Student: The target is a bacterial acyl carrier protein: MNAVSQRVKAIIAYYLDVPPELVLENSSLIDDLGADSLGVVEIVLAIEEEFGLDVDDEKADKISTVGDAIRYIEEVRMLRA

The starting antibody Fv, with chains H: and L: each numbered sequentially, is: VH: QVQLVQSGAEVKKPGSSVKVSCKASGYTFNDDDISWVRQAPGQGLEYLGYINVLVDEANYNEKFKGRVTITADKSTSTAYMELSSLRSEDTAVYYCARSSFPGGILSPLDVWGQGTMVTVSS VL: DVVMTQSPLSLPVTLGQPASISCRSSQSLQLSYGVNLLNWFQQRPGQSPRRLIYKASRRDSGVPDRFSGSGSGTDFTLKISRVEAEDVGVYYCMQNRQSPHTFGQGTKLEIK

The two are predicted to dock like this:
């Protein structure tokens, strides 16, 4: 697991107050980890701030799993490079 | 032992700049953020901003944006804070602090440097 | 910016007696699922600040259990069940829900 993936998972675990071992790539933020729609927004904003990114609202709306969030951040960072 | 060691005290004239260093040891420097906080004599604490060392991105309190620059040198495990256009009200102790990621990245400032007194006088 | 207001600003206490410090935020620090992003720091005379409490009520490692935090939303309290001489210093609350992170003005705890 690379450092970006680790940091995204840590942010998610912190904001949702869940054990880190429950934060798996296939975990649904809402269904598995207990977020509501506002909680998903709060998590995305925290990740944006941590990585210095402006999130595309259309792509951010498609984030449902931990893996989705990781792939989104990796994709946006690659485009800025 | 996790430790942050800052550079020594500085006396500066108004209008000049100061650059404070913060050398980290005892952990993997790239894994955590370094934040900067100041404290004017007899006053409370004020957050300046931080750097995400992993991706080399700084984030600033808007009050100081344009005057503050936060950087890191991964090769020396050292973070820096530079404050420009100094005024007398910038006289303060400047602290660096680590924000760690083990299950609590948004519980920042878990290890602090010793502080660097910066005095701005005409 | 979220304004953090502490009371009292000065708190003289007799050794062995309890102490209580209030912190109020201008906006809710509670996330939608109940977690409050509020921290407490202790600064002993001549020292750097030290984190005591995170997420409103969780003690950091090595913090004595006489320290406890409570509260939610906009109202928070730090309690010391039995004040000891080493507890002298200034206590700050800090919110980390919204950038910039902001501190209360501090509460100076003294032994009378």
């Amino acid at each position: 697991m690379n450092a970006v993936s680790q940091r995204v998972k840590a942010i998610i675990a912190y904001y949702l107050d869940v054990p880190p071992e429950l934060v798996l790539e296939n975990s649904s933020l809402i269904d598995d980890l207990g977020a509501d729609s506002l909680g998903v927004v709060e998590i995305v904003l925290a990740i944006e701030e941590e990585f210095g990114l402006d999130v595309d609202d259309e792509k951010a709306d498609k984030i449902s799993t931990v893996g989705d969030a990781i792939r989104y951040i990796e994709e946006v960072r690659m485009l800025r490079a | 032992q996790v430790q942050l060691v800052q550079s020594g005290a500085e006396v500066k004239k108004p209008g000049s700049s100061v650059k404070v260093s913060c050398k980290a040891s005892g952990y993997t420097f790239n894994d955590d953020d370094i934040s900067w906080v100041r404290q004017a004599p007899g006053q409370g604490l004020e957050y300046l901003g931080y750097i995400n060392v992993l991706v080399d991105e700084a984030n600033y309190n808007e009050k100081f944006k344009g005057r503050v620059t936060i950087t890191a040198d991964k090769s020396t495990s050292t973070a820096y804070m530079e404050l420009s256009s100094l005024r007398s009200e910038d006289t303060a102790v400047y602290y660096c602090a680590r924000s760690s990621f083990p299950g609590g990245i948004l519980s920042p400032l878990d290890v602090w440097g010793q502080g660097t007194m910066v005095t701005v006088s005409s | 910016d979220v304004v953090m207001t502490q009371s009292p600003l000065s708190l003289p206490v007799t050794l062995g007696q309890p102490a209580s410090i209030s912190c109020r935020s201008s906006q809710s620090l509670q996330l939608s699922y109940g977690v409050n992003l509020l921290n407490w720091f202790q600064q002993r005379p001549g020292q750097s600040p030290r984190r005591l409490i995170y997420k409103a009520s969780r003690r950091d490692s090595g913090v004595p259990d006489r320290f406890s935090g409570s509260g939610s939303g906009t109202d928070f309290t730090l309690k010391i069940s039995r004040v000891e001489a080493e507890d002298v210093g200034v206590y700050y609350c800090m919110q980390n829900r919204q950038s910039p992170h902001t501190f209360g003005q501090g509460t100076k705890l003294e032994i009378k």

Tutor: Every structure, gain, loss and tie discussed here is computed rather than measured.

Student: Tell me whether H:Asn52Tyr raises, lowers or preserves predicted binding.

Tutor: It lowers predicted binding sharply. In CDR-H2, H:Asn52 hydrogen-bonds to the target's Arg7 and to both the side chain and backbone of its Glu50. With tyrosine, no reliable pose emerges. The ring is probably too bulky to reproduce those bonds.

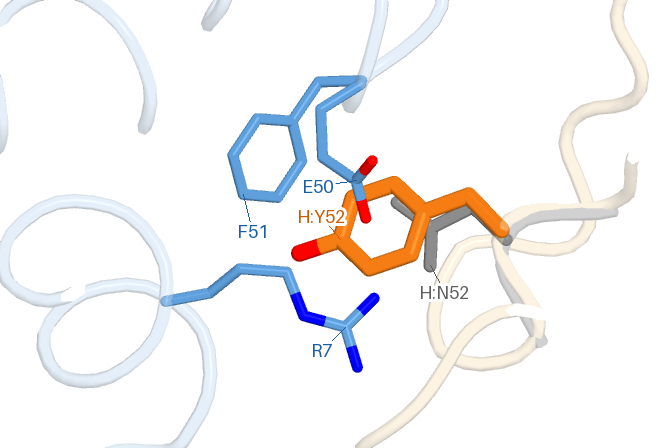
H:Asn52Tyr is overlaid on the parent's pose, with the old side chain gray, the new one orange, and target Arg7, Glu50 and Phe51 blue. These views use one predicted model apiece and draw its polar contacts as dashes; only those that persist from model to model count as bonds in the text.

Student: Does H:Val55Phe make the modelled association less stable?

Tutor: Yes, the modelled association becomes less stable. This CDR-H2 valine rests against target Phe51 and Arg77. Phenylalanine is also hydrophobic but may need too much room, although its placement is uncertain.

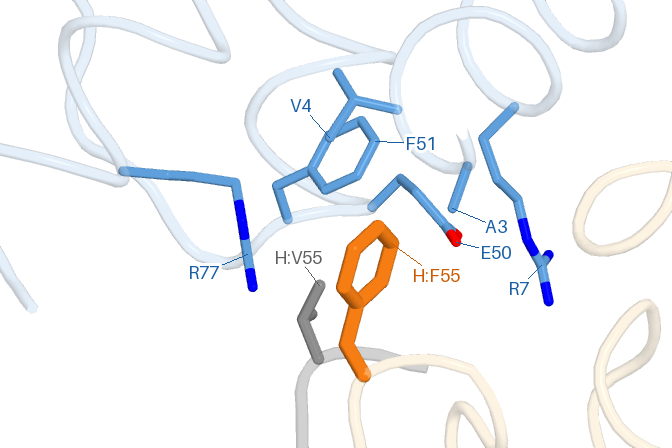
H:Val55Phe is shown with target Val4, Phe51, Arg77 and their neighbours.

Student: Relative to the parent sequence, would H:Val55Leu be expected to raise or lower binding?

Tutor: It is predicted to lower it, and by a lot. Valine's contacts with target Phe51 and Arg77 give way to no dependable arrangement. Leucine fares worse than the larger phenylalanine, so shape may matter as well as size: valine branches close to the backbone.

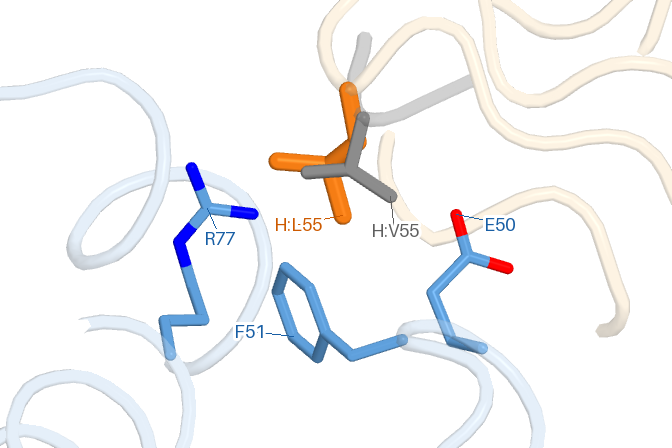
H:Val55Leu appears beside target Glu50, Phe51 and Arg77.

Student: Going by the predictions, is H:Phe101Lys worth synthesizing for tighter binding?

Tutor: No, it is predicted to bind far worse. The CDR-H3 ring lies against Arg7 and Ala10 on a target helix. The lysine variant cannot be placed reliably, plausibly because it removes a flat packing surface and brings positive charge near that arginine.

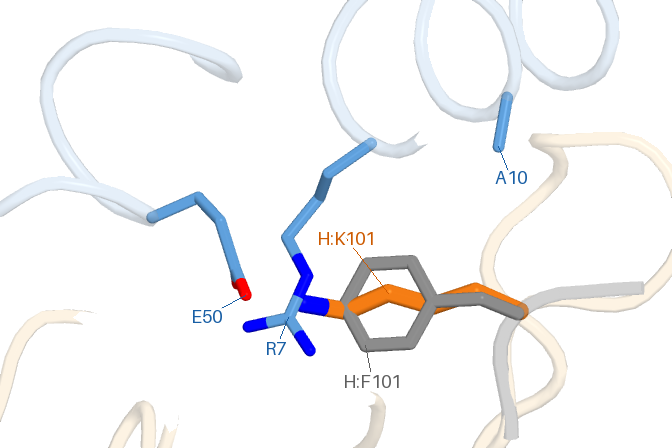
H:Phe101Lys is overlaid on the parent's pose near target Arg7, Ala10 and Glu50.

Student: Is H:Asp33Tyr expected to bind worse?

Tutor: No, about equally in the predictions. This CDR-H1 aspartate forms a salt bridge with target Arg7 but sits near the like-charged Glu50. Tyrosine instead hydrogen-bonds to that glutamate and leans on it, and the pose shifts. H:Asp31 gains a salt bridge to target Arg7, and H:Tyr50 gains a hydrogen bond and packing with target Glu49. Meanwhile, H:Asn52 loses hydrogen bonds to target Arg7 and Glu50, and H:Leu54 leaves target Ala3. The trades seem to cancel, and the parent sequence stays.

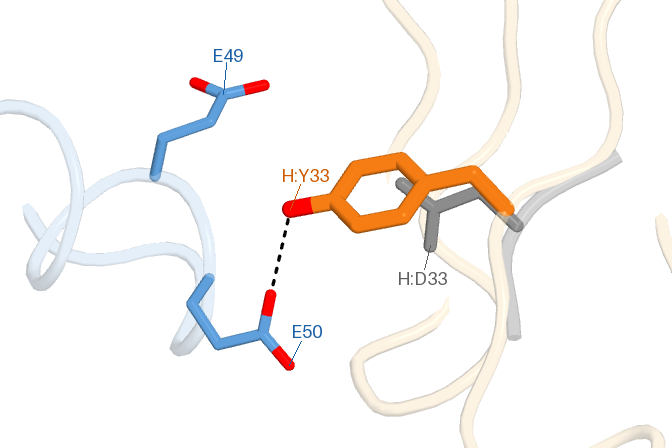
H:Asp33Tyr is shown with target Glu49 and Glu50, the parent overlaid on the new pose.

Student: Does H:Gly103Phe destabilize the computed association?

Tutor: Yes, it is computed to be much less stable. This CDR-H3 glycine has no persistent target contact, and the variant has no trustworthy pose, so contacts do not explain the loss. The loop may need glycine's flexibility or small size.

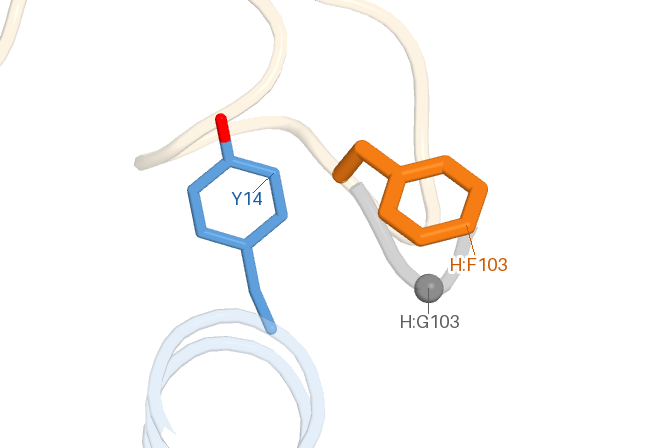
H:Gly103Phe is overlaid on the parent's pose beside target Tyr14.

Student: Would L:Leu37Val be expected to raise or lower binding?

Tutor: It is predicted to lower it. In CDR-L1, leucine touches both Tyr14 and Tyr15 of the target. The shorter valine may fall short of those rings, though its pose is unresolved.

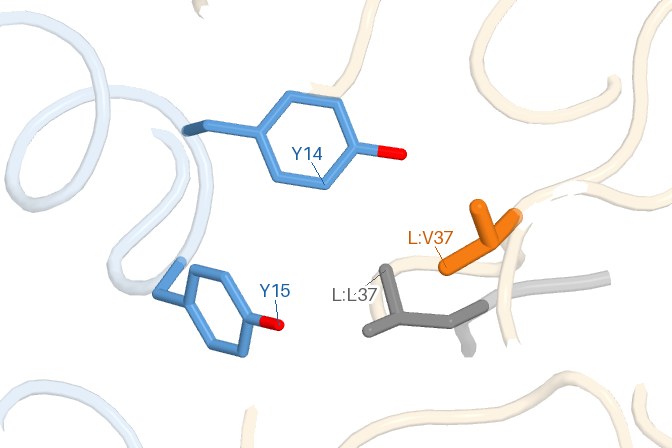
L:Leu37Val appears with target Tyr14 and Tyr15.

Student: Is H:Asn52Lys predicted to be worth making if I want tighter binding?

Tutor: No, its predicted binding is weaker, with no settled pose. Lysine could in principle pair with target Glu50, but it cannot accept a hydrogen bond from target Arg7 as asparagine can, and may repel it.

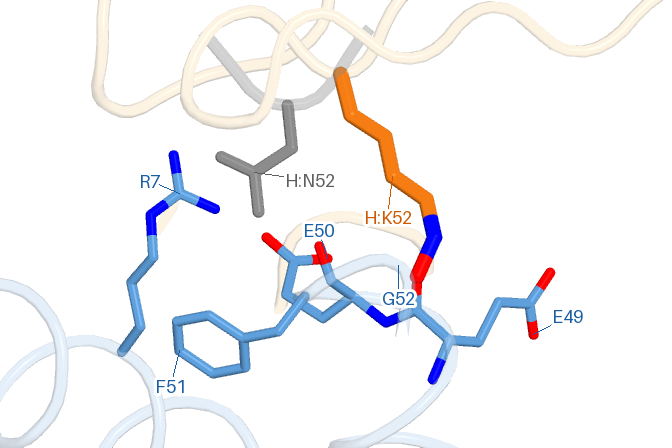
H:Asn52Lys is shown near target Arg7, Glu49, Glu50 and Phe51.

Student: Is H:Glu57Tyr expected to bind the target worse?

Tutor: No, it is predicted to bind better. The CDR-H2 glutamate forms a salt bridge with target Arg80. Tyrosine gives that up and lies against target Glu50, Phe51 and Gly52, where a helix runs into a loop. Covering this patch apparently outweighs an ion pair near the target's terminus. This variant becomes the parent sequence.

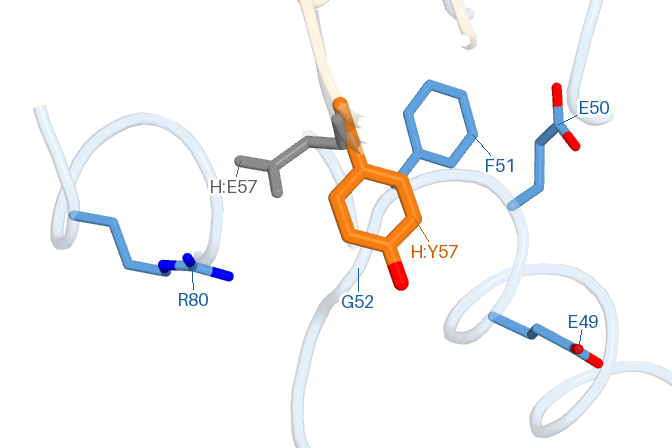
H:Glu57Tyr appears with target Glu49 through Gly52 and Arg80.

Student: Does H:Leu106Tyr raise, lower or preserve modelled binding?

Tutor: It raises predicted binding. Leucine in this CDR-H3 position touches target Tyr14, while tyrosine also reaches Ala10, a helical turn away. H:Phe101 loses its own contact with that alanine, but a ring spanning the turn seems to compensate. The change joins H:Tyr57 in the parent sequence.

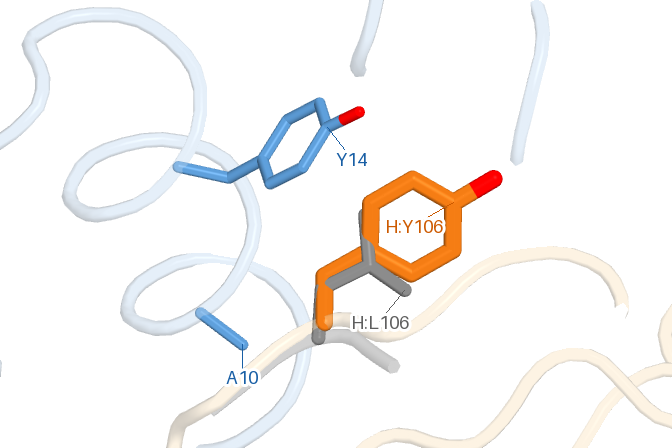
H:Leu106Tyr is shown beside target Ala10 and Tyr14.

Student: Does H:Asn52Asp make the predicted association less stable?

Tutor: Yes, far less stable, as modelled. Aspartate forms a salt bridge with target Arg7, but loses asparagine's hydrogen bonds to target Glu50 and presses a negative charge against it. Since size hardly changes, this round suggests that the neutral amide matters, being both donor and acceptor between opposite charges.

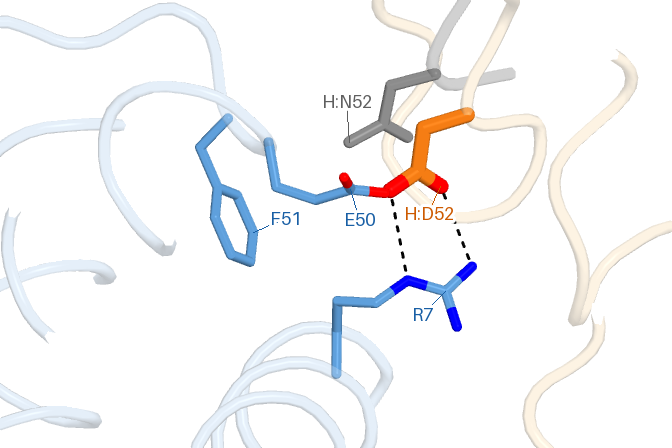
H:Asn52Asp appears with target Arg7, Glu50 and Phe51.

Student: Against the parent sequence, would L:Ser99Val be expected to raise or lower binding?

Tutor: Neither; predicted binding is about unchanged. The CDR-L3 serine hydrogen-bonds to target Glu49, whereas valine simply rests against it, and L:Leu31 gains contact with target Glu42. Packing may offset the lost bond. Serine stays.

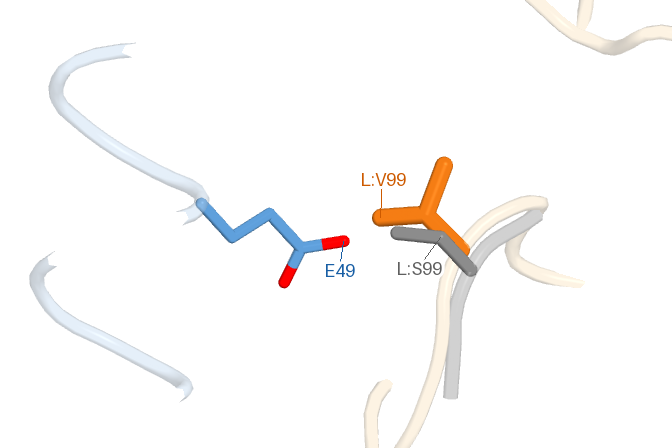
L:Ser99Val is shown next to target Glu49.

Student: Is H:Val55Phe worth synthesizing on the current parent sequence?

Tutor: No, it is again predicted to bind worse. This time the ring can be placed: it keeps valine's contacts with target Phe51 and Arg77 and adds Val4, while the backbone of H:Asn30 gains a hydrogen bond to target Arg7. Those additions do not explain the loss, though crowding is possible.

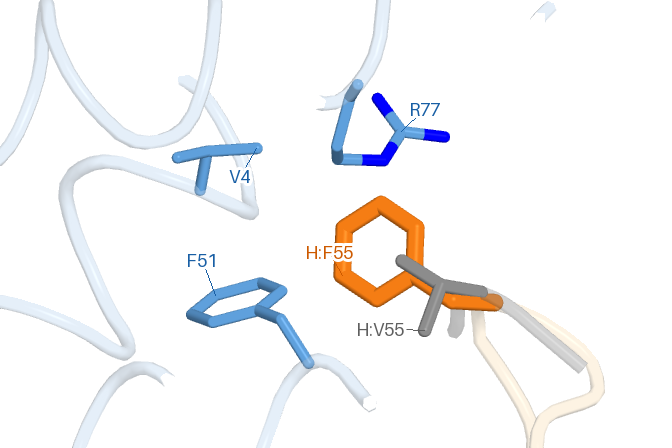
H:Val55Phe appears among target Val4, Phe51 and Arg77.

Student: Is H:Asn52Arg expected to bind worse?

Tutor: Yes, much worse by prediction, and no convincing pose replaces asparagine's hydrogen bonds to target Arg7 and Glu50. Tyrosine, lysine, aspartate and arginine all lose here, which suggests that the site needs something both compact and uncharged.

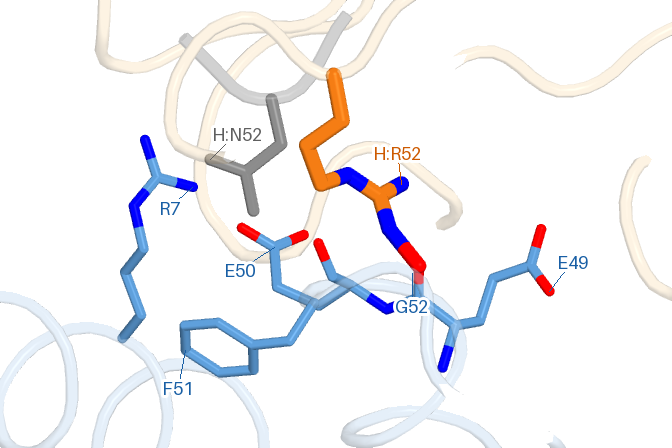
H:Asn52Arg is shown near target Arg7 and Glu49 through Gly52.

Student: Does L:Tyr33Ser leave computed binding stronger, weaker or the same?

Tutor: Stronger, in the predictions. In the starting design, this CDR-L1 tyrosine engages target Tyr15 and Leu16, but in the current parent it only grazes target Asp36. Serine hydrogen-bonds to the backbone of target Tyr15 and nestles against Leu16. H:Phe101 also regains target Ala10, and L:Leu31 meets target Glu42. A smaller hydroxyl-bearing residue may let the loop settle closer. The change is kept.

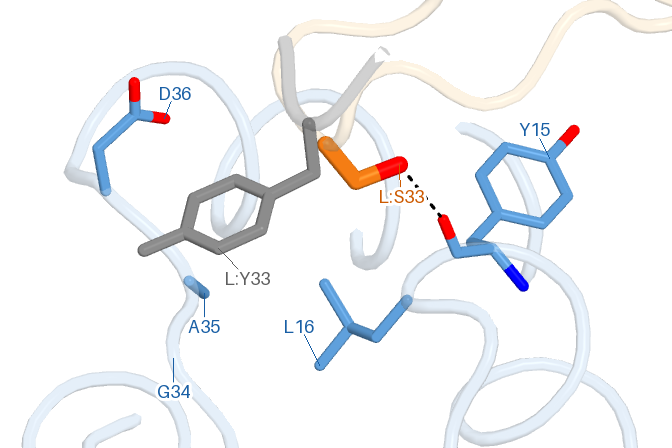
L:Tyr33Ser appears with target Tyr15, Leu16 and Gly34 through Asp36.

Student: Which design comes out best overall?

Tutor: The one combining H:Glu57Tyr, H:Leu106Tyr and L:Tyr33Ser, predicted to bind far better than the start: VH: QVQLVQSGAEVKKPGSSVKVSCKASGYTFNDDDISWVRQAPGQGLEYLGYINVLVDYANYNEKFKGRVTITADKSTSTAYMELSSLRSEDTAVYYCARSSFPGGIYSPLDVWGQGTMVTVSS VL: DVVMTQSPLSLPVTLGQPASISCRSSQSLQLSSGVNLLNWFQQRPGQSPRRLIYKASRRDSGVPDRFSGSGSGTDFTLKISRVEAEDVGVYYCMQNRQSPHTFGQGTKLEIK

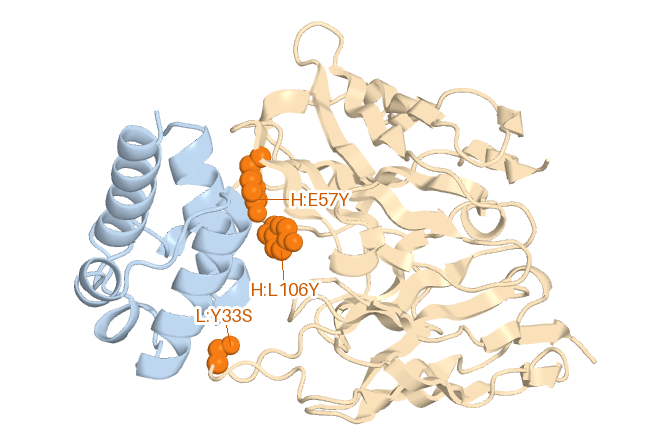
The whole complex shows the target in pale blue and the binder in pale orange, with the side chains changed from the start as orange spheres.

Student: What does this target want from a binder?

Tutor: Around target Arg7 and Glu50, the predictions favor a small neutral amide at H:Asn52 and an aromatic ring at H:Phe101. Beside target Phe51, they favor compact H:Val55 and the broad ring of H:Tyr57. The helix bearing target Ala10, Tyr14 and Tyr15 suits aromatic H:Tyr106 and hydrophobic L:Leu37, with small, polar L:Ser33 bonding to its backbone.

The modelled interface also pairs L:Lys55 and L:Arg58 with target Asp17, and L:Arg97 with target Glu42, though no round tests those salt bridges. H:Asp33 and L:Ser99 each tolerate the one alternative tried.

The predictions argue against charge or bulk at H:Asn52, lysine at H:Phe101, enlarging H:Val55 or H:Gly103, and shortening L:Leu37. They favor side chains matched to the local space and charge, and an extra contact or salt bridge alone does not ensure a gain.